The target is a bacterial antibiotic biosynthesis monooxygenase.

Target sequence: MTDNVYWVLVANVNEGKQEALRKLASKFVAQTQSELRALAYEWSFSDDASRLHIYERYTDSEAALAHLAKVGPVLGELLALVTPVRLDCYGRVSDAFRDATKDLPMVYYTQFDGFTR

Starting nanobody, numbered sequentially along the chain: QVQLQESGGGLVQAGGSLRLSCAASGITIPPAGVAWYRQTPGKQRERIAIIFGRRYAHYVDSVKGRFTISRDDAKNTMYLQMNSLIPEDTAVYYCNLLLRQGTDFPQFWGRGTQVTVSS

Predicted structure:
Amino acid sequence: MTDNVYWVLVANVNEGKQEALRKLASKFVAQTQSELRALAYEWSFSDDASRLHIYERYTDSEAALAHLAKVGPVLGELLALVTPVRLDCYGRVSDAFRDATKDLPMVYYTQFDGFTR
Amino acid sequence: QVQLQESGGGLVQAGGSLRLSCAASGITIPPAGVAWYRQTPGKQRERIAIIFGRRYAHYVDSVKGRFTISRDDAKNTMYLQMNSLIPEDTAVYYCNLLLRQGTDFPQFWGRGTQVTVSS
Repeated sequence: MTDNVYWVLVANVNEGKQEALRKLASKFVAQTQSELRALAYEWSFSDDASRLHIYERYTDSEAALAHLAKVGPVLGELLALVTPVRLDCYGRVSDAFRDATKDLPMVYYTQFDGFTR
Repeated sequence: QVQLQESGGGLVQAGGSLRLSCAASGITIPPAGVAWYRQTPGKQRERIAIIFGRRYAHYVDSVKGRFTISRDDAKNTMYLQMNSLIPEDTAVYYCNLLLRQGTDFPQFWGRGTQVTVSS
């Protein structure tokens, strides 16, 4: 069992916004690369590019909170391009993380079995 | 069956205010996928406001600062407070839910409510 915190954001891509979304993703990916405790930061389209998945993985709750503090002020740029429908969060998150994310539509899952290499 | 019913539209003078309501039945309004759209004659529906969770909202520039999207979970209802109305706000207003149904994410629309702003 690790202290890693990870989530998937699922969203529909607003009509005609795929290219703008690619540009935004490049910006956020470049900014996030400087966070050494961000272990994965992957933006993916469905085959027809109508749906977006963003997979993010952080070493622990503190790293996750640091990332959220950076992107919180600019979340509106993403919301202009997509309509989110689901935000599933995994890991043994800290109480501070739960408090900081209580206004987001996160559903929390705690691992009961399995491994990460 | 999911049903959405908008209300609160009508005729209002420029500078005035209206509060639109959207009551949902057949489902609890989800934490995400909640939006208001509007449509003027001859144009496509435009998403004007979206709420994401309890407090994150995004608005198109034409309504930002004047309109506020909100929800009342106890009443299973979402709202659009429209202030400082101008004639360009004249449109049919629709609430929209983008839901999760198993592996599918269907959209549901209300019937719309007319807002007419006179100068």

All structures and outcomes here were computed, and none has been confirmed by experiment.

The first mutant, F52D/G53H, was predicted to bind far worse than the starting design. In the binder's CDR2, F52 had lain against target L9, L75, L79, P84, L104 and P105, while G53 grazed the target's D103–P105 loop. The mutant could not be placed reliably. A charge on that hydrophobic patch and added bulk beside the loop were both plausible causes.

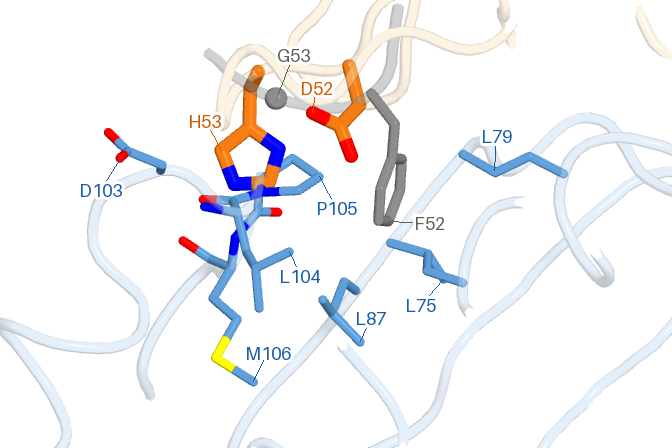
F52D/G53H overlaid on the earlier pose, with old side chains gray, new ones orange, and target residues including L75, L79 and L104 blue. Here and below, any dashes link polar atoms that lie close in one sampled model; the text goes by what most predictions agree on, which may be fewer bonds.

F52Y/H58M also brought a large predicted loss. Binder H58 had rested on target L79 and A80, beside the patch covered by F52. No dependable pose emerged; burying a tyrosine hydroxyl may have been costly, but its effect could not be separated from the methionine's.

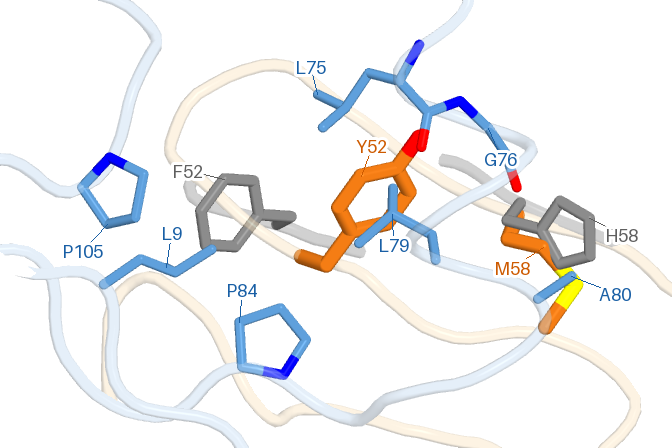
F52Y/H58M overlaid on the earlier pose, near target L75, L79, A80 and P84.

H58Y alone left predicted affinity about level, and the starting design remained the running best. Tyrosine met target L79 and A80 as histidine had, suggesting that either ring could cover this part of the helix.

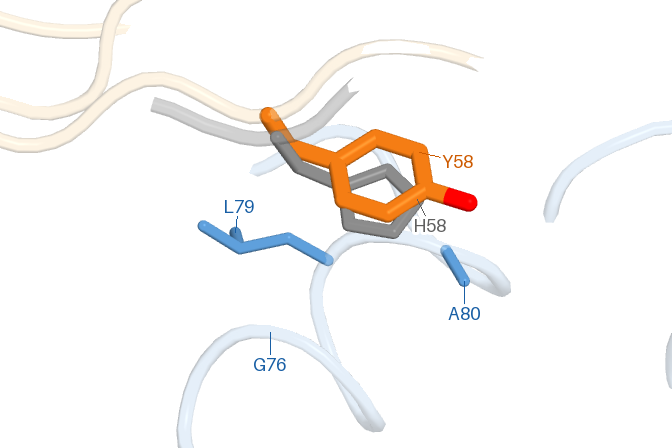
H58Y beside target G76, L79 and A80.

With Y56E/H58Y, the modelled interaction got weaker. Binder Y56 had leaned on target L75 and L104, whereas glutamate found no lasting partner. The pose shifted, Y58 moved onto target G76 and L79, and CDR1 lost contacts, including the backbone hydrogen bond from G33 to target P84. Since H58Y alone was neutral, the likelier cause was placing a carboxylate beside leucines.

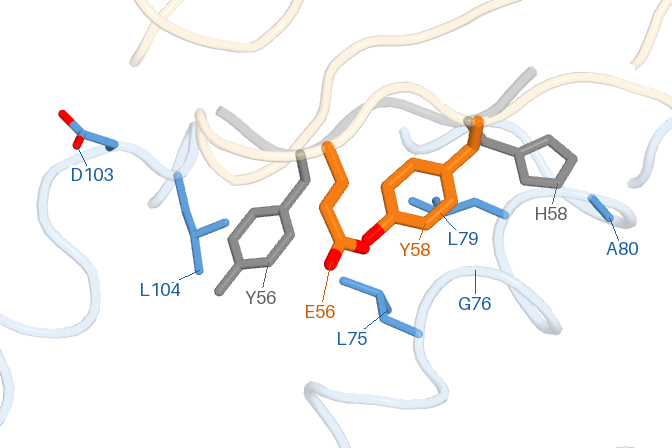
Y56E/H58Y with target L75, G76, L79 and L104.

Predicted affinity fell steeply with G53F/R54G. Binder R54 had lain against target D103 and shared a backbone hydrogen bond with it. The mutant's pose was uncertain, so crowding by phenylalanine and loosening of CDR2 by glycine were only possibilities.

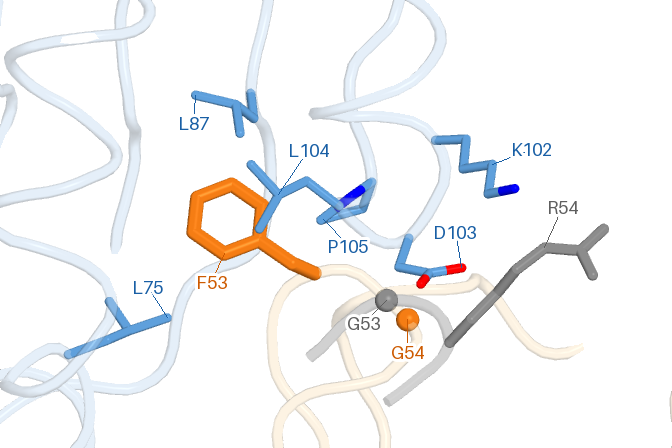
G53F/R54G overlaid on the earlier pose, near target D103, L104 and P105.

A32F/A57T gave a predicted gain and became the running best. In CDR1, F32 touched target V85 and P105, as alanine had, while binder T57 newly brushed target G76 and L79. Elsewhere, binder F52 lost target L9, and binder F105 lost target V10 and R51. Either larger side chain might have improved the fit, but neither was tested alone.

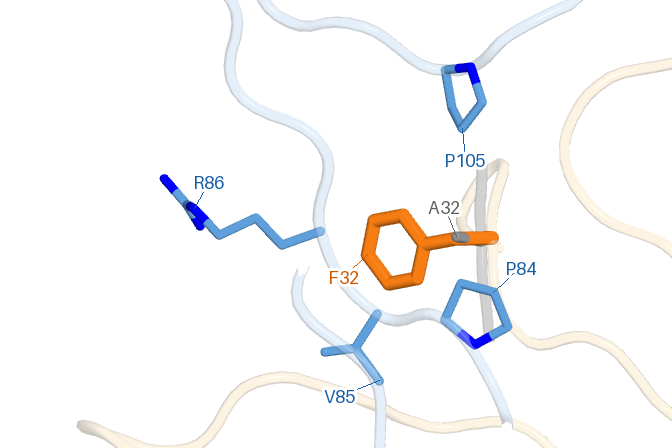
A32F with target P84, V85, R86 and P105.

F105W, in CDR3, was predicted to bind worse. Both rings lay on target V85, so the contacts did not explain the loss; the larger indole may have fitted less comfortably.

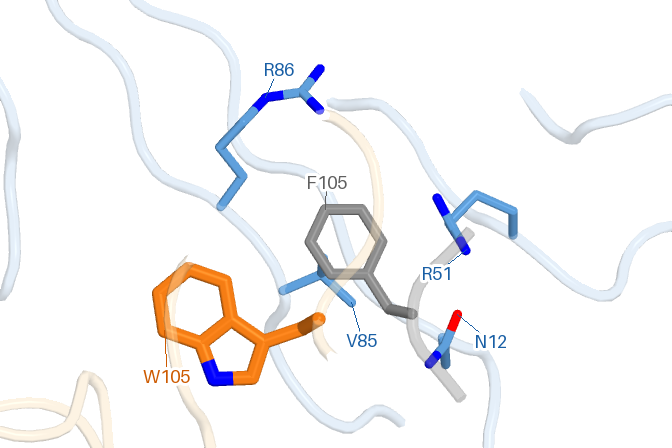
F105W with target N12, R51, V85 and R86.

H58N/D104E lowered predicted affinity. Binder N58 kept target L79 and A80 and added a hydrogen bond to the G76 backbone. Binder R100 gained contact with target R86, while binder position 104 had no stable partner before or after. The added contacts thus gave no clue to the loss.

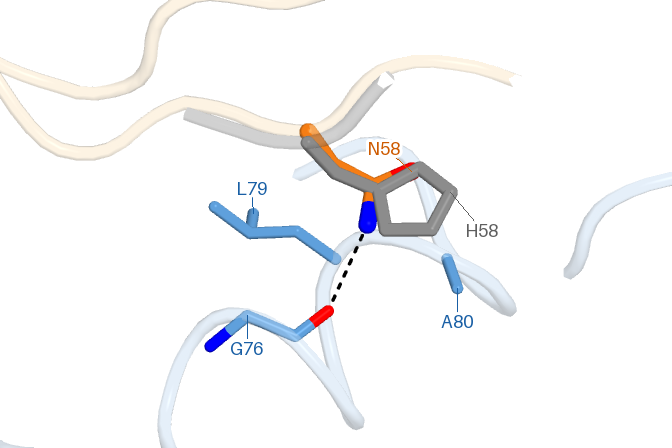
H58N beside target G76, L79 and A80.

The modelled interaction became much weaker with F52G/T103F, and no trustworthy pose remained. Binder T103 had made no lasting contact, whereas F52 had bridged the target's L75/L79 helix and L104/P105 loop. Removing that ring was the more likely cause, though it was not isolated.

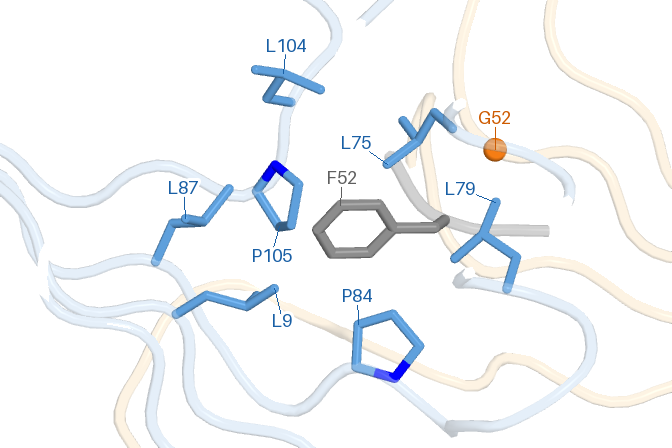
F52G among target L75, L79, P84, L104 and P105.

I50V/Y56H produced a large predicted loss. The shorter valine no longer reached target T83, and histidine kept target L75 but gave up the tyrosine's contacts with D103 and L104. Both mutations trimmed nonpolar surface from CDR2, and either could have mattered.

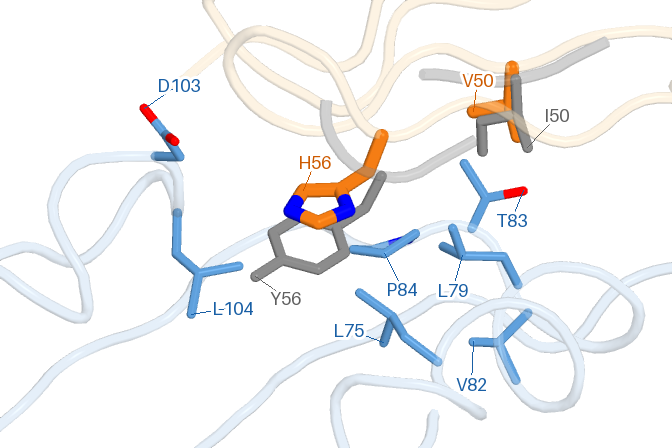
I50V/Y56H with target L75, T83, D103 and L104.

R54N/Y56I was predicted to bind far worse. In the running best, R54 formed a salt bridge with target D103 as well as its backbone bond, and Y56 spanned target L75, D103 and L104. Asparagine lacks the charge and isoleucine the reach, but without a reliable pose these explanations stayed tentative.

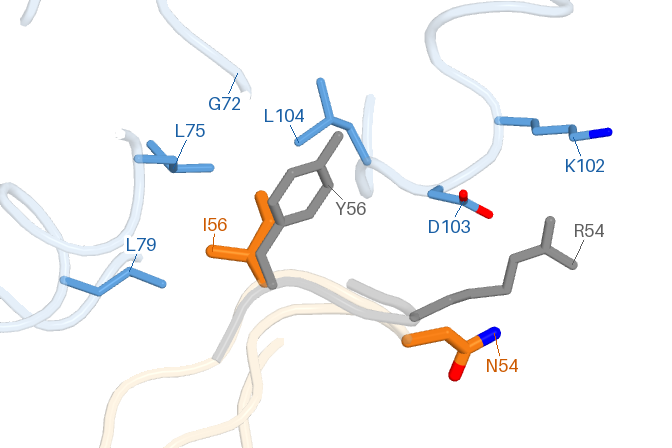
R54N/Y56I overlaid on the earlier pose, near target L75, D103 and L104.

F32A/F52L made little difference to predicted affinity and was not kept. Binder A32 retained target P105 but not V85, and L52 held target L79, P84 and P105 while losing L75 and L104. CDR3 gained contacts, including a salt bridge from binder D104 to target R86. Leucine apparently preserved enough hydrophobic packing, perhaps with compensation from CDR3.

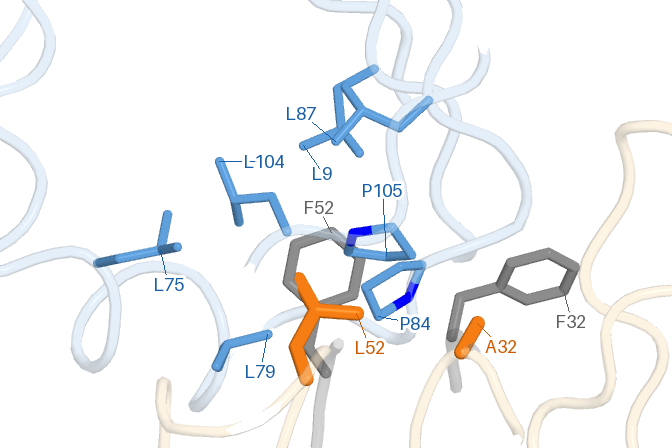
F32A/F52L with target L75, L79, P84 and P105.

R54P sharply weakened the modelled interaction. Proline still touched target D103, but the salt bridge and backbone hydrogen bond disappeared, consistent with a residue that has neither a charge nor an amide hydrogen. Binder F52 also lost target L104. A new hydrogen bond from framework Q44 to target E15 evidently did not compensate.

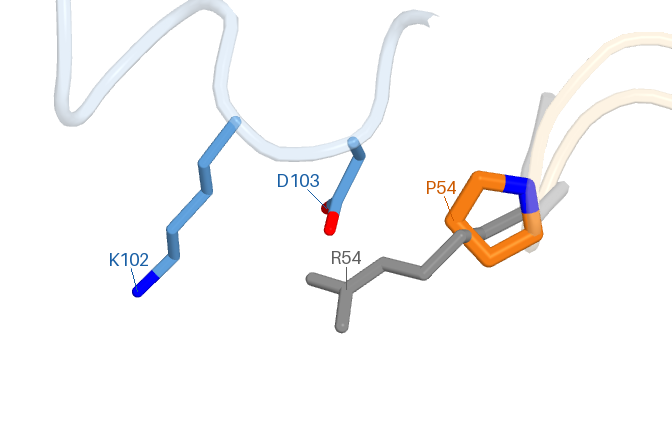
R54P beside target K102 and D103.

For T57A/H58F, predicted affinity dropped a long way. Alanine lost threonine's light touch on target G76 and L79, and F58 lay on G76 and L79 instead of L79 and A80. Threonine, or a polar group on the ring at 58, may have mattered more than these modest changes suggested.

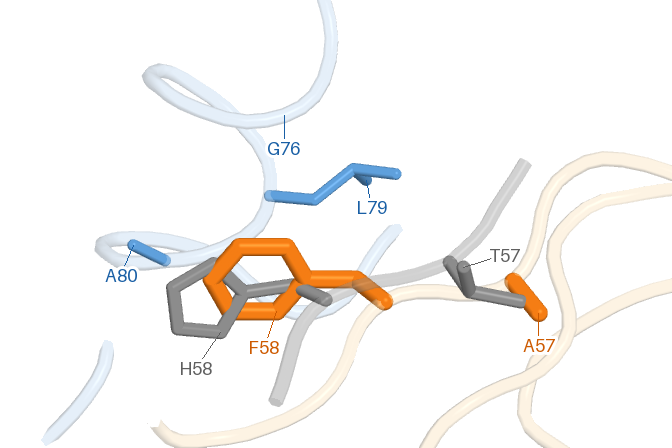
T57A/H58F beside target G76, L79 and A80.

P31A/T57L was predicted to bind about as well as the running best, which stayed in place. Binder A31 only grazed target P105, and L57 skimmed target G76 and L79 as threonine had. New contacts from binder R100 to target V107 and binder T103 to target R51 brought no net benefit.

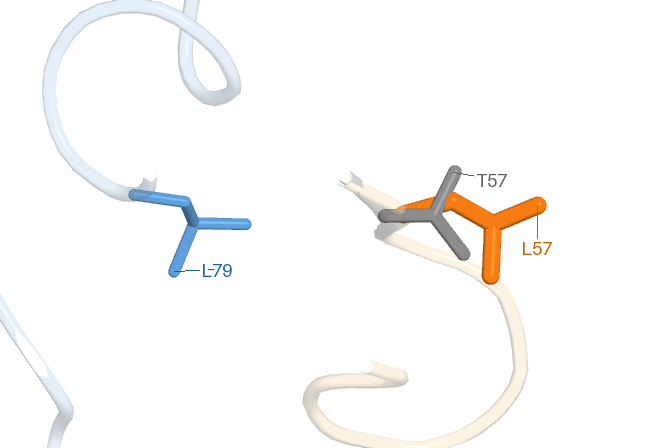
T57L beside target L79.

D104E on its own raised predicted affinity and joined A32F/A57T in the running best. Neither acid contacted the target consistently, so no direct interaction accounted for the gain. The result did point to H58N as the harmful half of H58N/D104E, perhaps because it removed a ring from against the target helix.

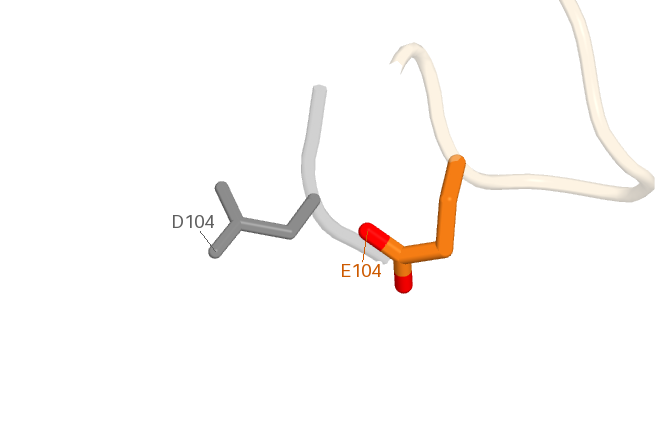
D104E with the old binder overlaid on the new pose and no target residue near enough to draw.

A large predicted loss followed Y56Q/F105L. Binder Y56 had by now been lying on target G72 and L75, and F105 on target P105, M106 and V107. Glutamine kept only L75, leucine held no stable contact, and binder L98 came away from target V85 and P105. Losing either aromatic ring could have been responsible.

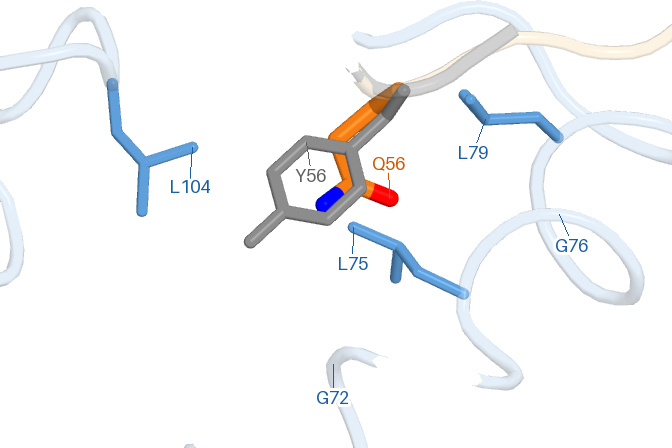
Y56Q with target G72, L75, L79 and L104.

F105M was likewise predicted to bind far worse. Methionine touched target V85 in place of the ring's P105, M106 and V107. Binder F32 moved from target D103 and L104 to R86, and binder L98 lost target V85, although binder R54 and R55 gained contacts with target D103. A flexible hydrophobic chain seemed a poor substitute for a flat phenyl ring.

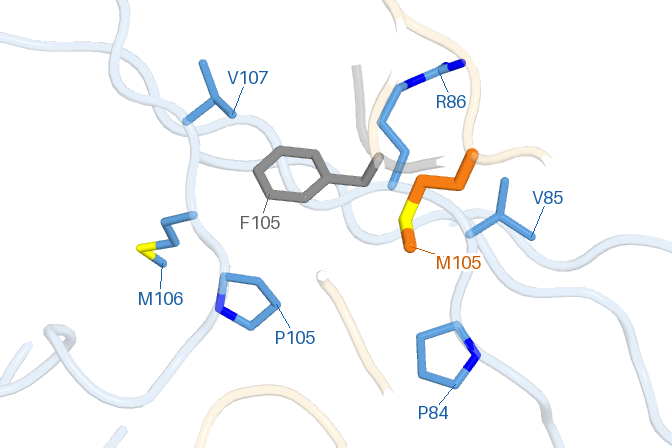
F105M with target V85, P105, M106 and V107.

The modelled interaction got stronger with I29S/F32A, which was carried forward. Binder position 29 had no persistent contact either way, and A32 kept target P105 while giving up D103 and L104. Binder R54 regained its backbone bond to target D103, and R55 formed a salt bridge there, while L98 and F105 in CDR3 shed some contacts. The smaller alanine may have left D103 more accessible to CDR2, but serine's share was unknown.

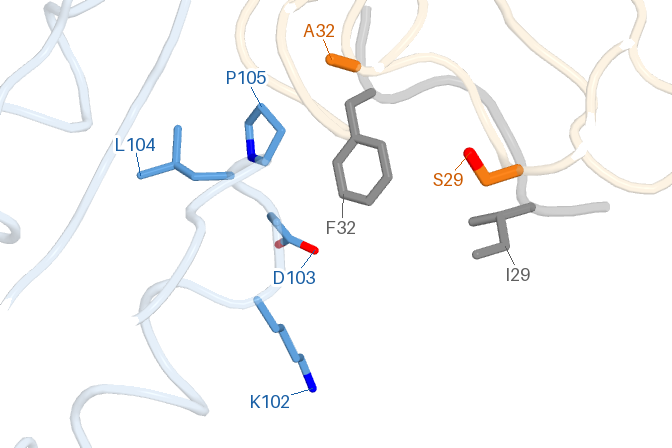
I29S/F32A with target K102, D103, L104 and P105.

That mutant was the best overall. It differed from the start by I29S/A57T/D104E, was predicted to bind far better, and had a confidently modelled interface.

Final sequence: QVQLQESGGGLVQAGGSLRLSCAASGITSPPAGVAWYRQTPGKQRERIAIIFGRRYTHYVDSVKGRFTISRDDAKNTMYLQMNSLIPEDTAVYYCNLLLRQGTEFPQFWGRGTQVTVSS

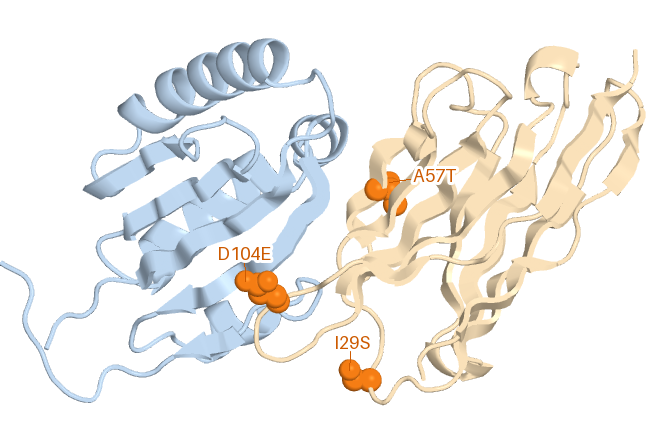
The final complex, with the target pale blue, the binder pale orange, and the I29S/A57T/D104E side chains as orange spheres.

Taken together, the predictions favored a binder whose CDR2 covered the hydrophobic surface between the target's L75/L79 helix and L104/P105 loop. That meant a nonpolar side chain at binder position 52, with phenylalanine retained and leucine tolerated in one pairing, plus tyrosine at 56 and histidine or tyrosine at 58. Arginines at 54 and 55 complemented target D103, with the backbone of 54 also hydrogen bonded to it. In the framework, R47 made hydrogen bonds to target L79, V82 and T83, and Q44 to target E15.

In CDR3, the models preferred phenylalanine at 105, which ended up against target P84, V85, R86 and P105, and glutamate at 104, which reached target R86 through a salt bridge in the final complex. Binder S29 and T57 arrived in favorable pairs, but their own contributions remained unproven. The predictions argued against proline at 54, tryptophan or methionine at 105, and probably asparagine at 58. On the weaker evidence of double mutants, they also disfavored polar residues or glycine at 52, bulk at 53, and replacing the tyrosine at 56.